Designing a minibinder against the UPF0102 protein DXC23_02185

The site on DXC23_02185, a UPF0102 protein from Eubacteriales, sets a problem of mixed chemistry. A largely nonpolar surface, formed by a helix and neighbouring strands, lies among acidic and basic side chains. A binder has to cover that surface while accommodating charges that are costly to strip of water. All structures and outcomes described here come from computation, and none from experiment.

Target sequence: MKLFTTKQTGDIGEKYTERYLRKNGYKILERNYRRKCGEIDIIAQKGEYIIFTEVKTRAENFWARPYEAVDRRKIARIMKTAAMYIAEKHLDAYFRFDVSEVFTDTQSGKVVDINYIENAFEGDSYESI

The starting binder, 63 residues long: MRRRRRSEEEERIREMVRFLRMLLIAVVEDAASGDDGDDDEPILPVILELYERVLRILRRIRQ

The two are predicted to dock like this:
């Protein structure tokens, strides 16, 4: 029986997301940018945009599944961590928050698909008033 | 340098304000959860720094 840890699965998802981003004209600026308040999996640049990407690795299902939104606490941590990066690097750019869904075969652990979602935090369930 | 237009700077301000709004919501929601430990990095100086950047851009546009 073959078991994949959360870390092994996360590392594979991040690697394939980086490959996807580079193939699509992004420049990778940071991997696993960590602060006490949170972590950002990938920070990338394309044109005038700095992109903060959360990588979610999911097992491939026989049935199609709708994507699951990043929960509100995780969004808060990502936002705070991004703010610290922006201030630290003195960035004057456009900012975008993306989600990369990476689907793996549970037996082999191989990536079978990537669903990359631009602007994943805009106009979704996180916003409120 | 001359490629930067007033409308582009206005759009940058709009984007930074949107980001600051989202950041403030995140901070308030985090505080409501009681997750403010001594180990958290202070976010307020970062918010002030970003706000000052918005003010600096606004002053350039108004010239």
């Amino acid at each position: 029986m073959k078991l994949f840890t959360t870390k092994q699965t996360g590392d594979i998802g991040e690697k394939y997301t980086e490959r996807y981003l580079r193939k699509n004209g992004y420049k990778i600026l940071e991997r696993n940018y960590r602060r006490k308040c949170g972590e950002i999996d990938i920070i990338a640049q394309k044109g005038e945009y700095i992109i903060f990407t959360e990588v979610k690795t999911r097992a491939e299902n026989f049935w199609a599944r709708p994507y699951e939104a990043v929960d509100r606490r995780k969004i808060a941590r990502i936002m705070k961590t991004a703010a610290m990066y922006i201030a630290e690097k003195h960035l004057d750019a456009y900012f975008r928050f993306d989600v990369s869904e990476v689907f793996t075969d549970t037996q082999s652990g191989k990536v079978v698909d990537i669903n990359y979602i631009e602007n994943a935090f805009e106009g979704d369930s996180y916003e409120s008033i | 340098m001359r490629r930067r237009r007033r409308s582009e700077e206005e759009e940058r301000i709009r984007e930074m304000v949107r980001f600051l709004r989202m950041l403030l919501i995140a901070v308030v929601e985090d505080a409501a959860s009681g997750d403010d430990g001594d180990d958290d990095e202070p976010i307020l100086p970062v918010i002030l720094e970003l706000y000052e950047r918005v003010l600096r851009i606004l002053r350039r546009i108004r010239q």

The binder meets the target with two helices. On the first, F19, M22 and L23 gather around target M79, while E11, R12 and E15 lie against target Y94. On the second, I43, V46 and L50 cover the stretch from target K80 to M84. Each trial edits the parent, meaning the best design so far, and edits are carried forward only if they improve on it.

In trial 1, F19I+V27A is predicted to shift binding unfavorably. In the parent, F19 lies against target M79, A83, I86 and F97, and V27 against target K80. Both replacements are smaller and may leave gaps, but the variant cannot be placed reliably on the target, so its contacts are unknown.

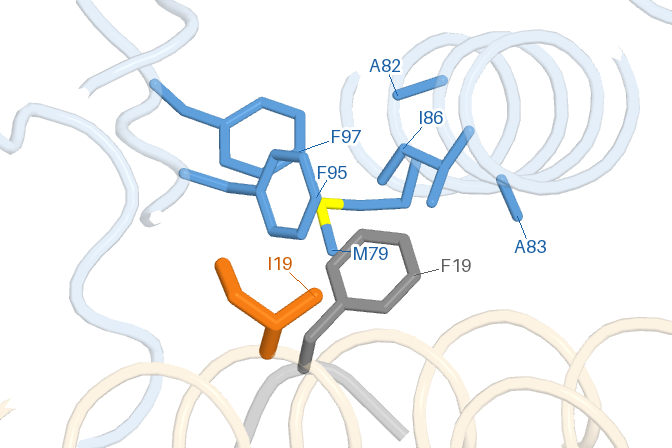
F19I near target M79, A83, I86, F95 and F97, with the old side chain gray, the new one orange and target residues blue. These views use one predicted model apiece and draw its polar contacts as dashes; the description keeps to bonds found in a majority of the models.

Trial 2 makes F19H+D35N, and predicted binding is about preserved. H19 keeps target M79 and F97 and reaches F95, while giving up A83 and I86. Position 35, in the binder's loop, has no lasting contact in either form. A flat ring may be enough at position 19, even a more polar one. The parent stays.

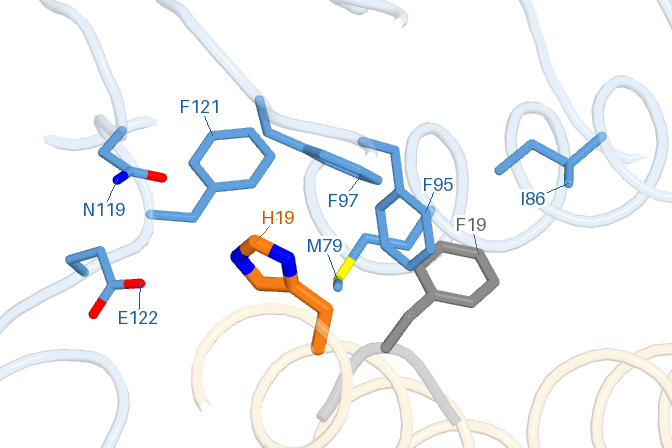
F19H with target M79, I86, F95 and F97.

Trial 3 compares V46T with the parent, and its computed binding is far better. On the second helix, threonine touches the same target residues as valine, A83 and M84, exchanging a methyl for a hydroxyl within a similar shape. On the first helix, R12, M22 and D30 gain contacts with target D92, F121 and A76, respectively. The binder may be seated slightly differently, though the local contacts do not explain so large a gain. V46T is carried forward.

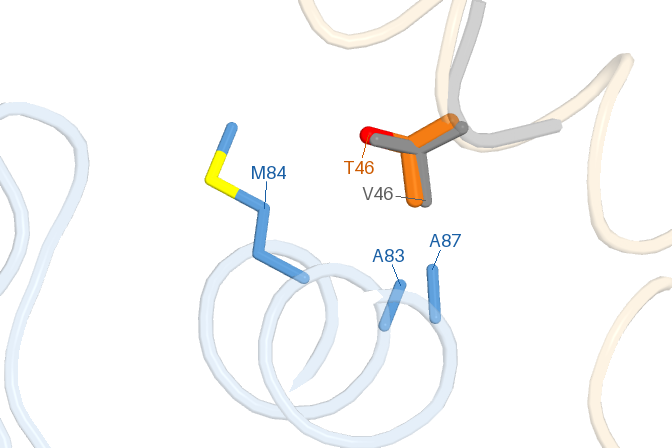
V46T with target A83, M84 and A87.

The change in trial 4 is E41R, and the predicted verdict is strongly destabilizing. E41, on the second helix, forms a salt bridge with target R35, hydrogen bonds to the backbone of K36 and touches M84. Arginine holds none of these. Reversing the charge beside a basic stretch of the target probably turns attraction into repulsion.

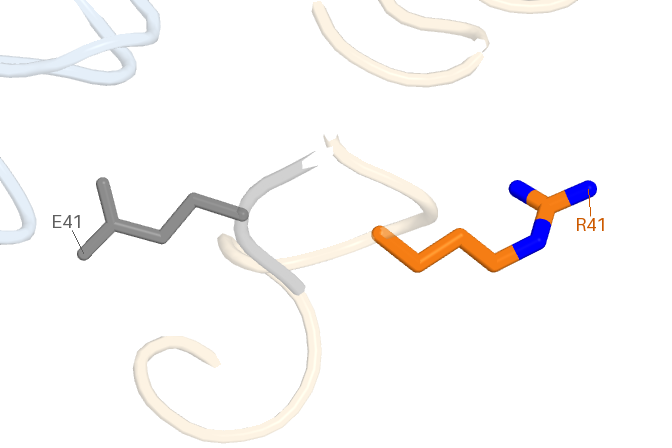
E41R, with the old binder laid onto the new pose and no target residue near enough to draw.

With R12N+I43M in trial 5, the modelled hold on the target is much looser. R12 forms salt bridges with target E48 and D92, whereas the shorter, neutral asparagine hydrogen bonds to target Y49 and touches Y94. M43 meets target K80 and M84, as isoleucine does. The lost charge pairing is the more visible cause, although the edits are not separated.

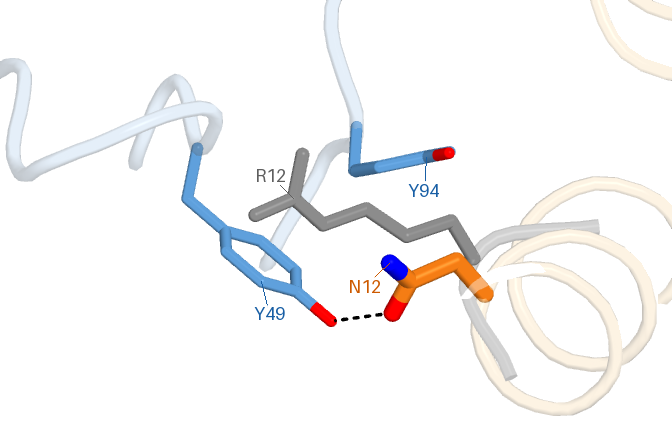
R12N with target Y49 and Y94, the old binder laid onto the new pose.

In trial 6, D39V+I43F shifts predicted binding sharply downward. Both edits lie on the second helix. Valine loses the contact of D39 with target C37, which F43 now reaches along with K80 and M84. The binder moves, and E11 and R12 lose contacts with target Y94 and D92. Either the larger ring or the missing acid could have displaced it.

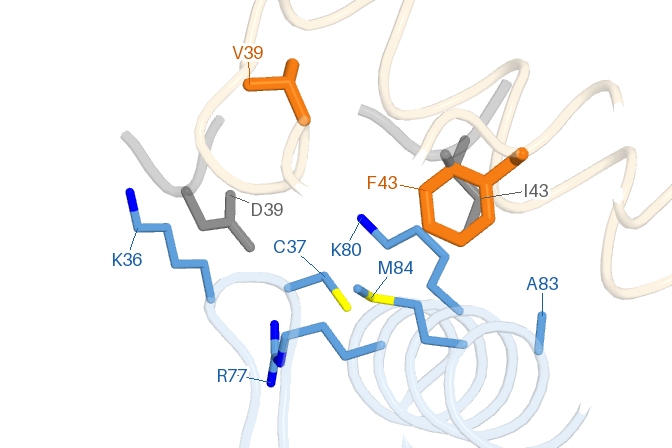
I43F and D39V with target K36, C37, K80 and M84.

Trial 7 makes R21Q, and predicted binding is diminished. Neither side chain at this first-helix position keeps in touch with the target, so the contacts offer no explanation. Arginine might contribute through longer-range electrostatics or helix stability.

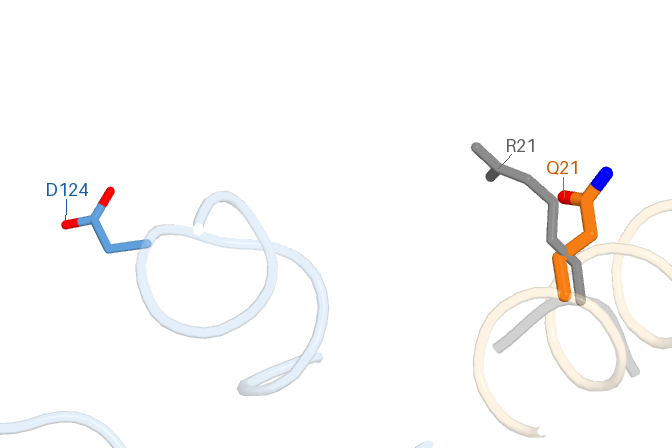
R21Q with target D124.

The E15L+R21Y variant of trial 8 is computed to bind far worse than the parent. L15 rests against target Y94 as glutamate does, and Y21 adds a contact with target Y126, while R12 loses its hydrogen bond to the backbone of target D92. The added nonpolar surface apparently does not repay the removal of the charged side chains. Since R21Q is also unfavorable, losing that arginine may account for some of the decline.

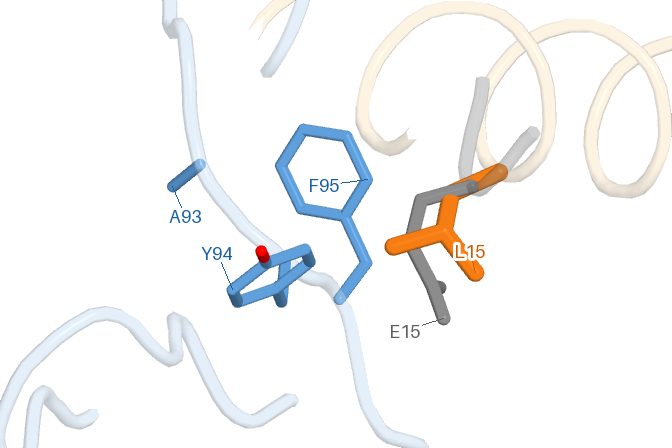
E15L with target A93, Y94 and F95.

Trial 9 introduces E11M, which is predicted to be roughly neutral for binding. E11 lies along target Y94 and hydrogen bonds to it, whereas methionine only grazes the ring. That hydrogen bond therefore seems dispensable, at least with another long, flexible side chain in place. The edit is not kept.

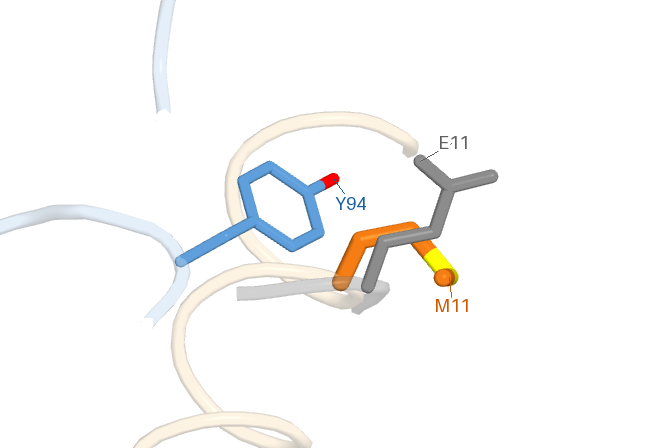
E11M with target Y94.

With E8K+I57K in trial 10, the modelled hold is firmer. E8, on the first helix, has no persistent contact, but K8 forms a salt bridge with target E48. On the second helix, I57 only brushes target D92, and K57 pairs with its charge. Each lysine plausibly complements an acid at the edge of the site, though their shares are unknown. Both are carried forward.

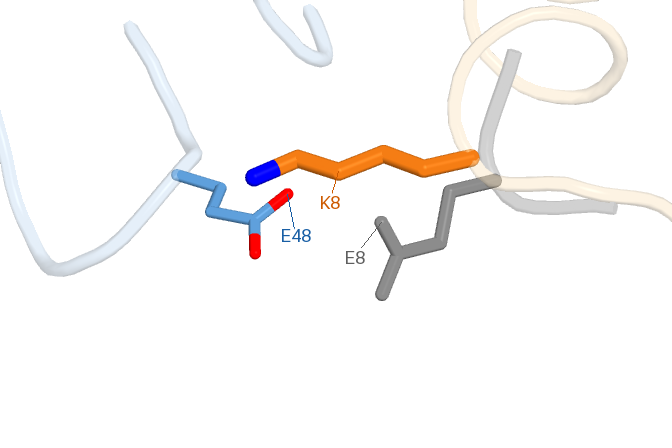
E8K with target E48.

M22K, placed in this new parent in trial 11, is predicted to weaken binding greatly. Methionine lies against target M79, while lysine leaves it to form a salt bridge with target E122. The neighbouring F19 loses target A82, and E15 loses its hydrogen bond to the backbone of target F95. A new ion pair appears to be poor compensation for disturbed nonpolar packing.

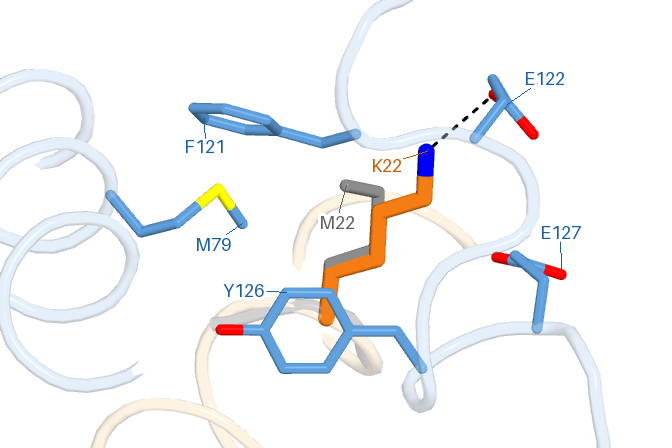
M22K with target M79, F121, E122 and Y126.

Trial 12 makes E15Q, and computed binding is essentially preserved. Glutamine keeps the contact with target Y94 and the hydrogen bond to the backbone of F95, and also rests against F95. An amide of the same length can evidently stand in for the acid, suggesting that the charge is unnecessary. The parent is unchanged.

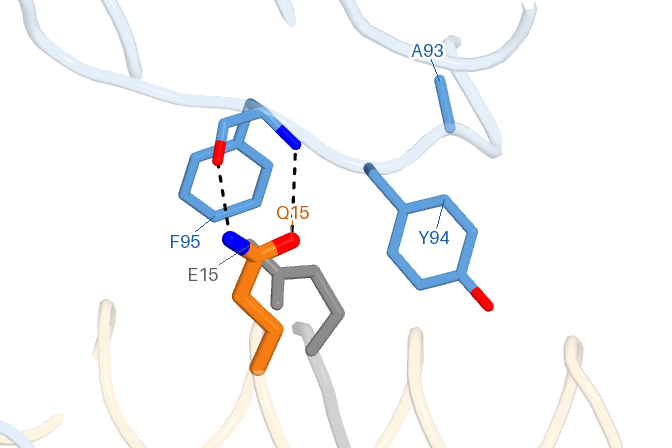
E15Q with target A93, Y94 and F95.

Trial 13 sets R14V+L50F against the parent, and its predicted binding is far worse. Position 14 has no regular target contact before or after. L50 fits against target A83 and A87, but phenylalanine leaves both for I86. The ring may be too bulky there, although valine could also weaken the first helix, since side chains branched at the beta carbon favor helices less.

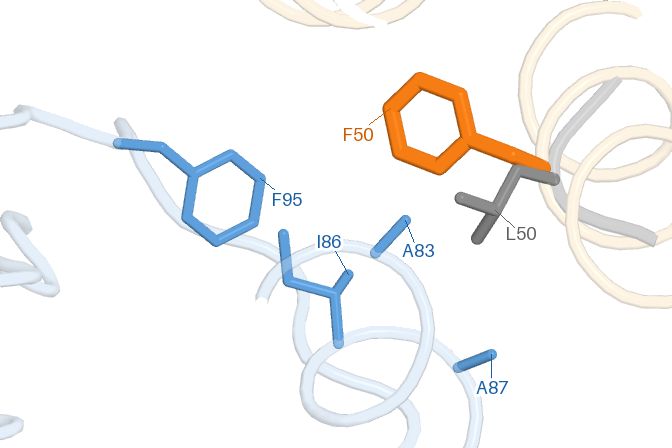
L50F with target A83, I86, A87 and F95.

The change in trial 14 is E15D+I43F, predicted to be destabilizing. D15 retains target Y94 and the backbone hydrogen bond to F95, and F43 adds target A83 to K80 and M84. However, F19 loses target F95, and R12 its hydrogen bond to the backbone of target D92. The shorter acid or the larger ring may strain the fit, and this pairing cannot distinguish them.

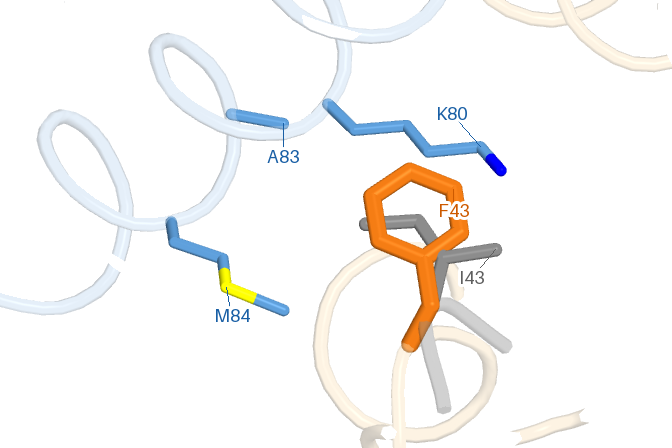
I43F with target K80, A83 and M84.

With A26M+D36P in trial 15, the expected hold on the target is looser. A26 sits against target A76 and M79, and methionine extends to I75 as well, but F19 and V27 lose target F95 and K80, respectively. In the binder's loop, proline gives up the faint contact of D36 with target R73. Crowding at position 26 and a stiffer loop are both possible causes.

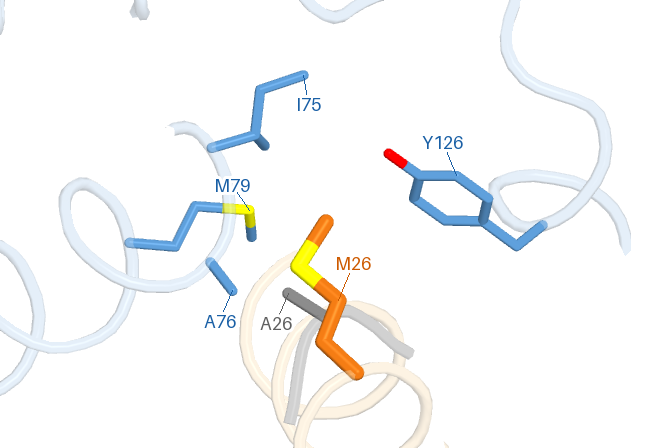
A26M with target I75, A76, M79 and Y126.

In trial 16, E29Q leaves predicted binding about where it was. In this parent, E29 on the first helix makes only marginal contact with target R72, and glutamine does the same. So loose an association probably gains little from the charge. The edit is set aside.

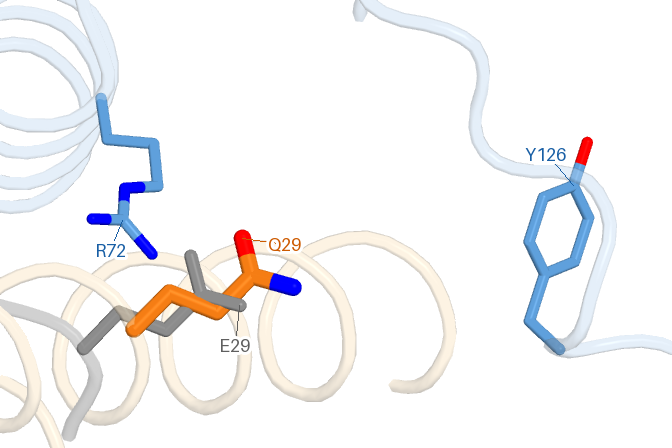
E29Q with target R72 and Y126.

Trial 17 makes E11V, and computed binding is greatly diminished. Valine loses both the packing and the hydrogen bond with target Y94, while R12, E15 and F19 also shed contacts. Because methionine was tolerated in an earlier parent, the missing hydrogen bond is unlikely to be the whole cause. The short, branched shape of valine more plausibly unsettles this part of the helix.

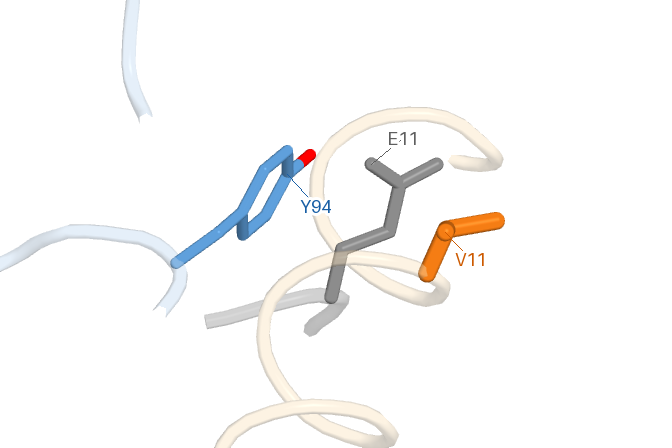
E11V with target Y94.

The E15Q+P42E variant of trial 18 is predicted to bind better than the parent. Q15 keeps the backbone hydrogen bond to target F95 and now rests on that residue instead of Y94. P42 scarcely reaches target M84, whereas E42 lies against both M84 and K36, bringing an acid to a basic region. The gain comes despite R12 losing its salt bridge with target E48. As E15Q alone is neutral in this parent, P42E probably supplies the improvement, alone or in concert with it. Both are carried forward.

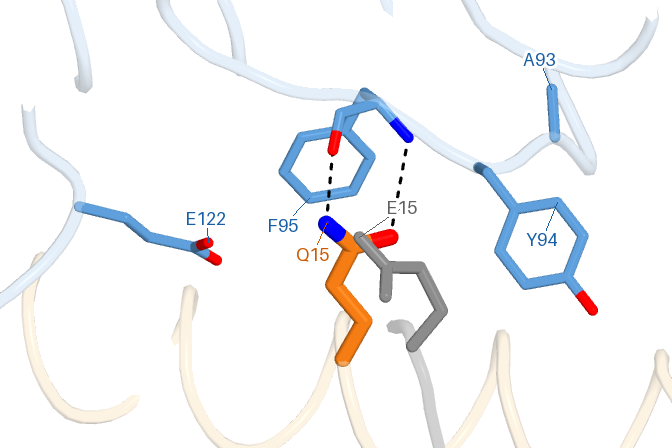
E15Q with target A93, Y94, F95 and E122.

Trial 19 introduces R12H+L23V, and the predicted verdict is destabilizing. Histidine stays against target A93 and Y94 but loses the salt bridge with D92. V23 keeps target M79 and K80 and adds A83, which T46 and L50 both lose. As in trial 5, removal of R12 accompanies a decline, though again a second edit may share the cause. The parent stays.

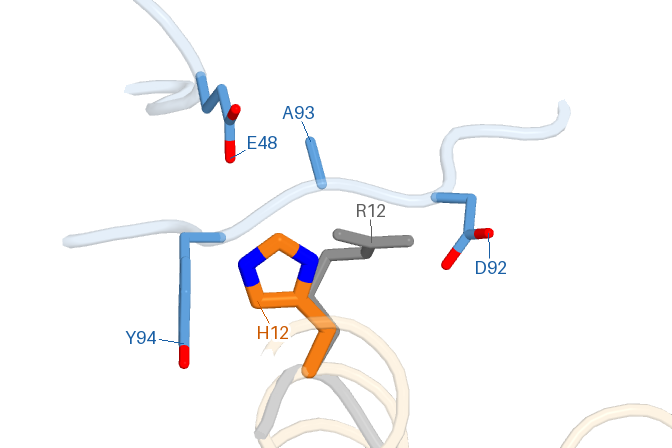
R12H with target E48, D92, A93 and Y94.

The best design overall is that of trial 18, which carries E8K+E15Q+P42E+V46T+I57K. It is predicted to bind far better than the starting design, and its interface is modelled with confidence.

Final sequence: MRRRRRSKEEERIRQMVRFLRMLLIAVVEDAASGDDGDDDEEILPTILELYERVLRKLRRIRQ

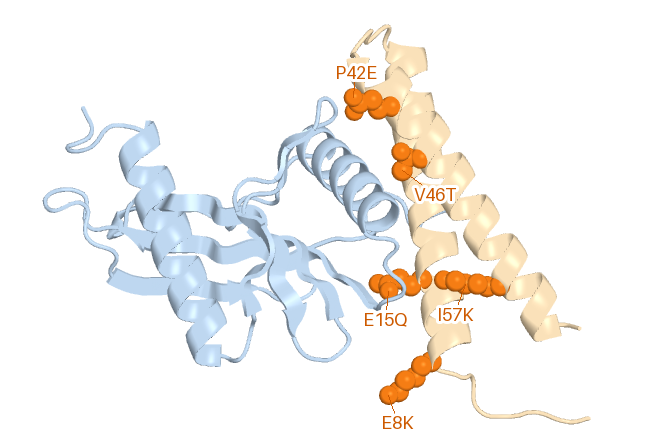
The final complex, with the target pale blue, the binder pale orange and side chains that differ from the start as orange spheres.

For this target, the predictions favor a closely fitted, mostly nonpolar centre with complementary charges around it. Binder F19, M16 and L23 cover the surface around target M79, I86, F95 and F97, while I43, T46 and L50 follow the target helix from K80 to A87. Position 19 appears to suit a flat ring, position 22 methionine over lysine, and position 46 threonine over valine. Every variant with a bulkier residue at 26, 43 or 50 fares worse, although each contains a second edit.

At the edges, the predictions favor basic residues at binder positions 8, 12 and 57, facing target E48 and D92, and acids at 41 and 42, near target R35 and K36. They support a long side chain at 11 beside target Y94, a polar group at 15 that can hydrogen bond to the backbone of target F95, and keeping R21, for reasons the contacts do not reveal. The changes to avoid are a positive charge at 41, valine at 11, and a salt bridge gained at the expense of packing against target M79.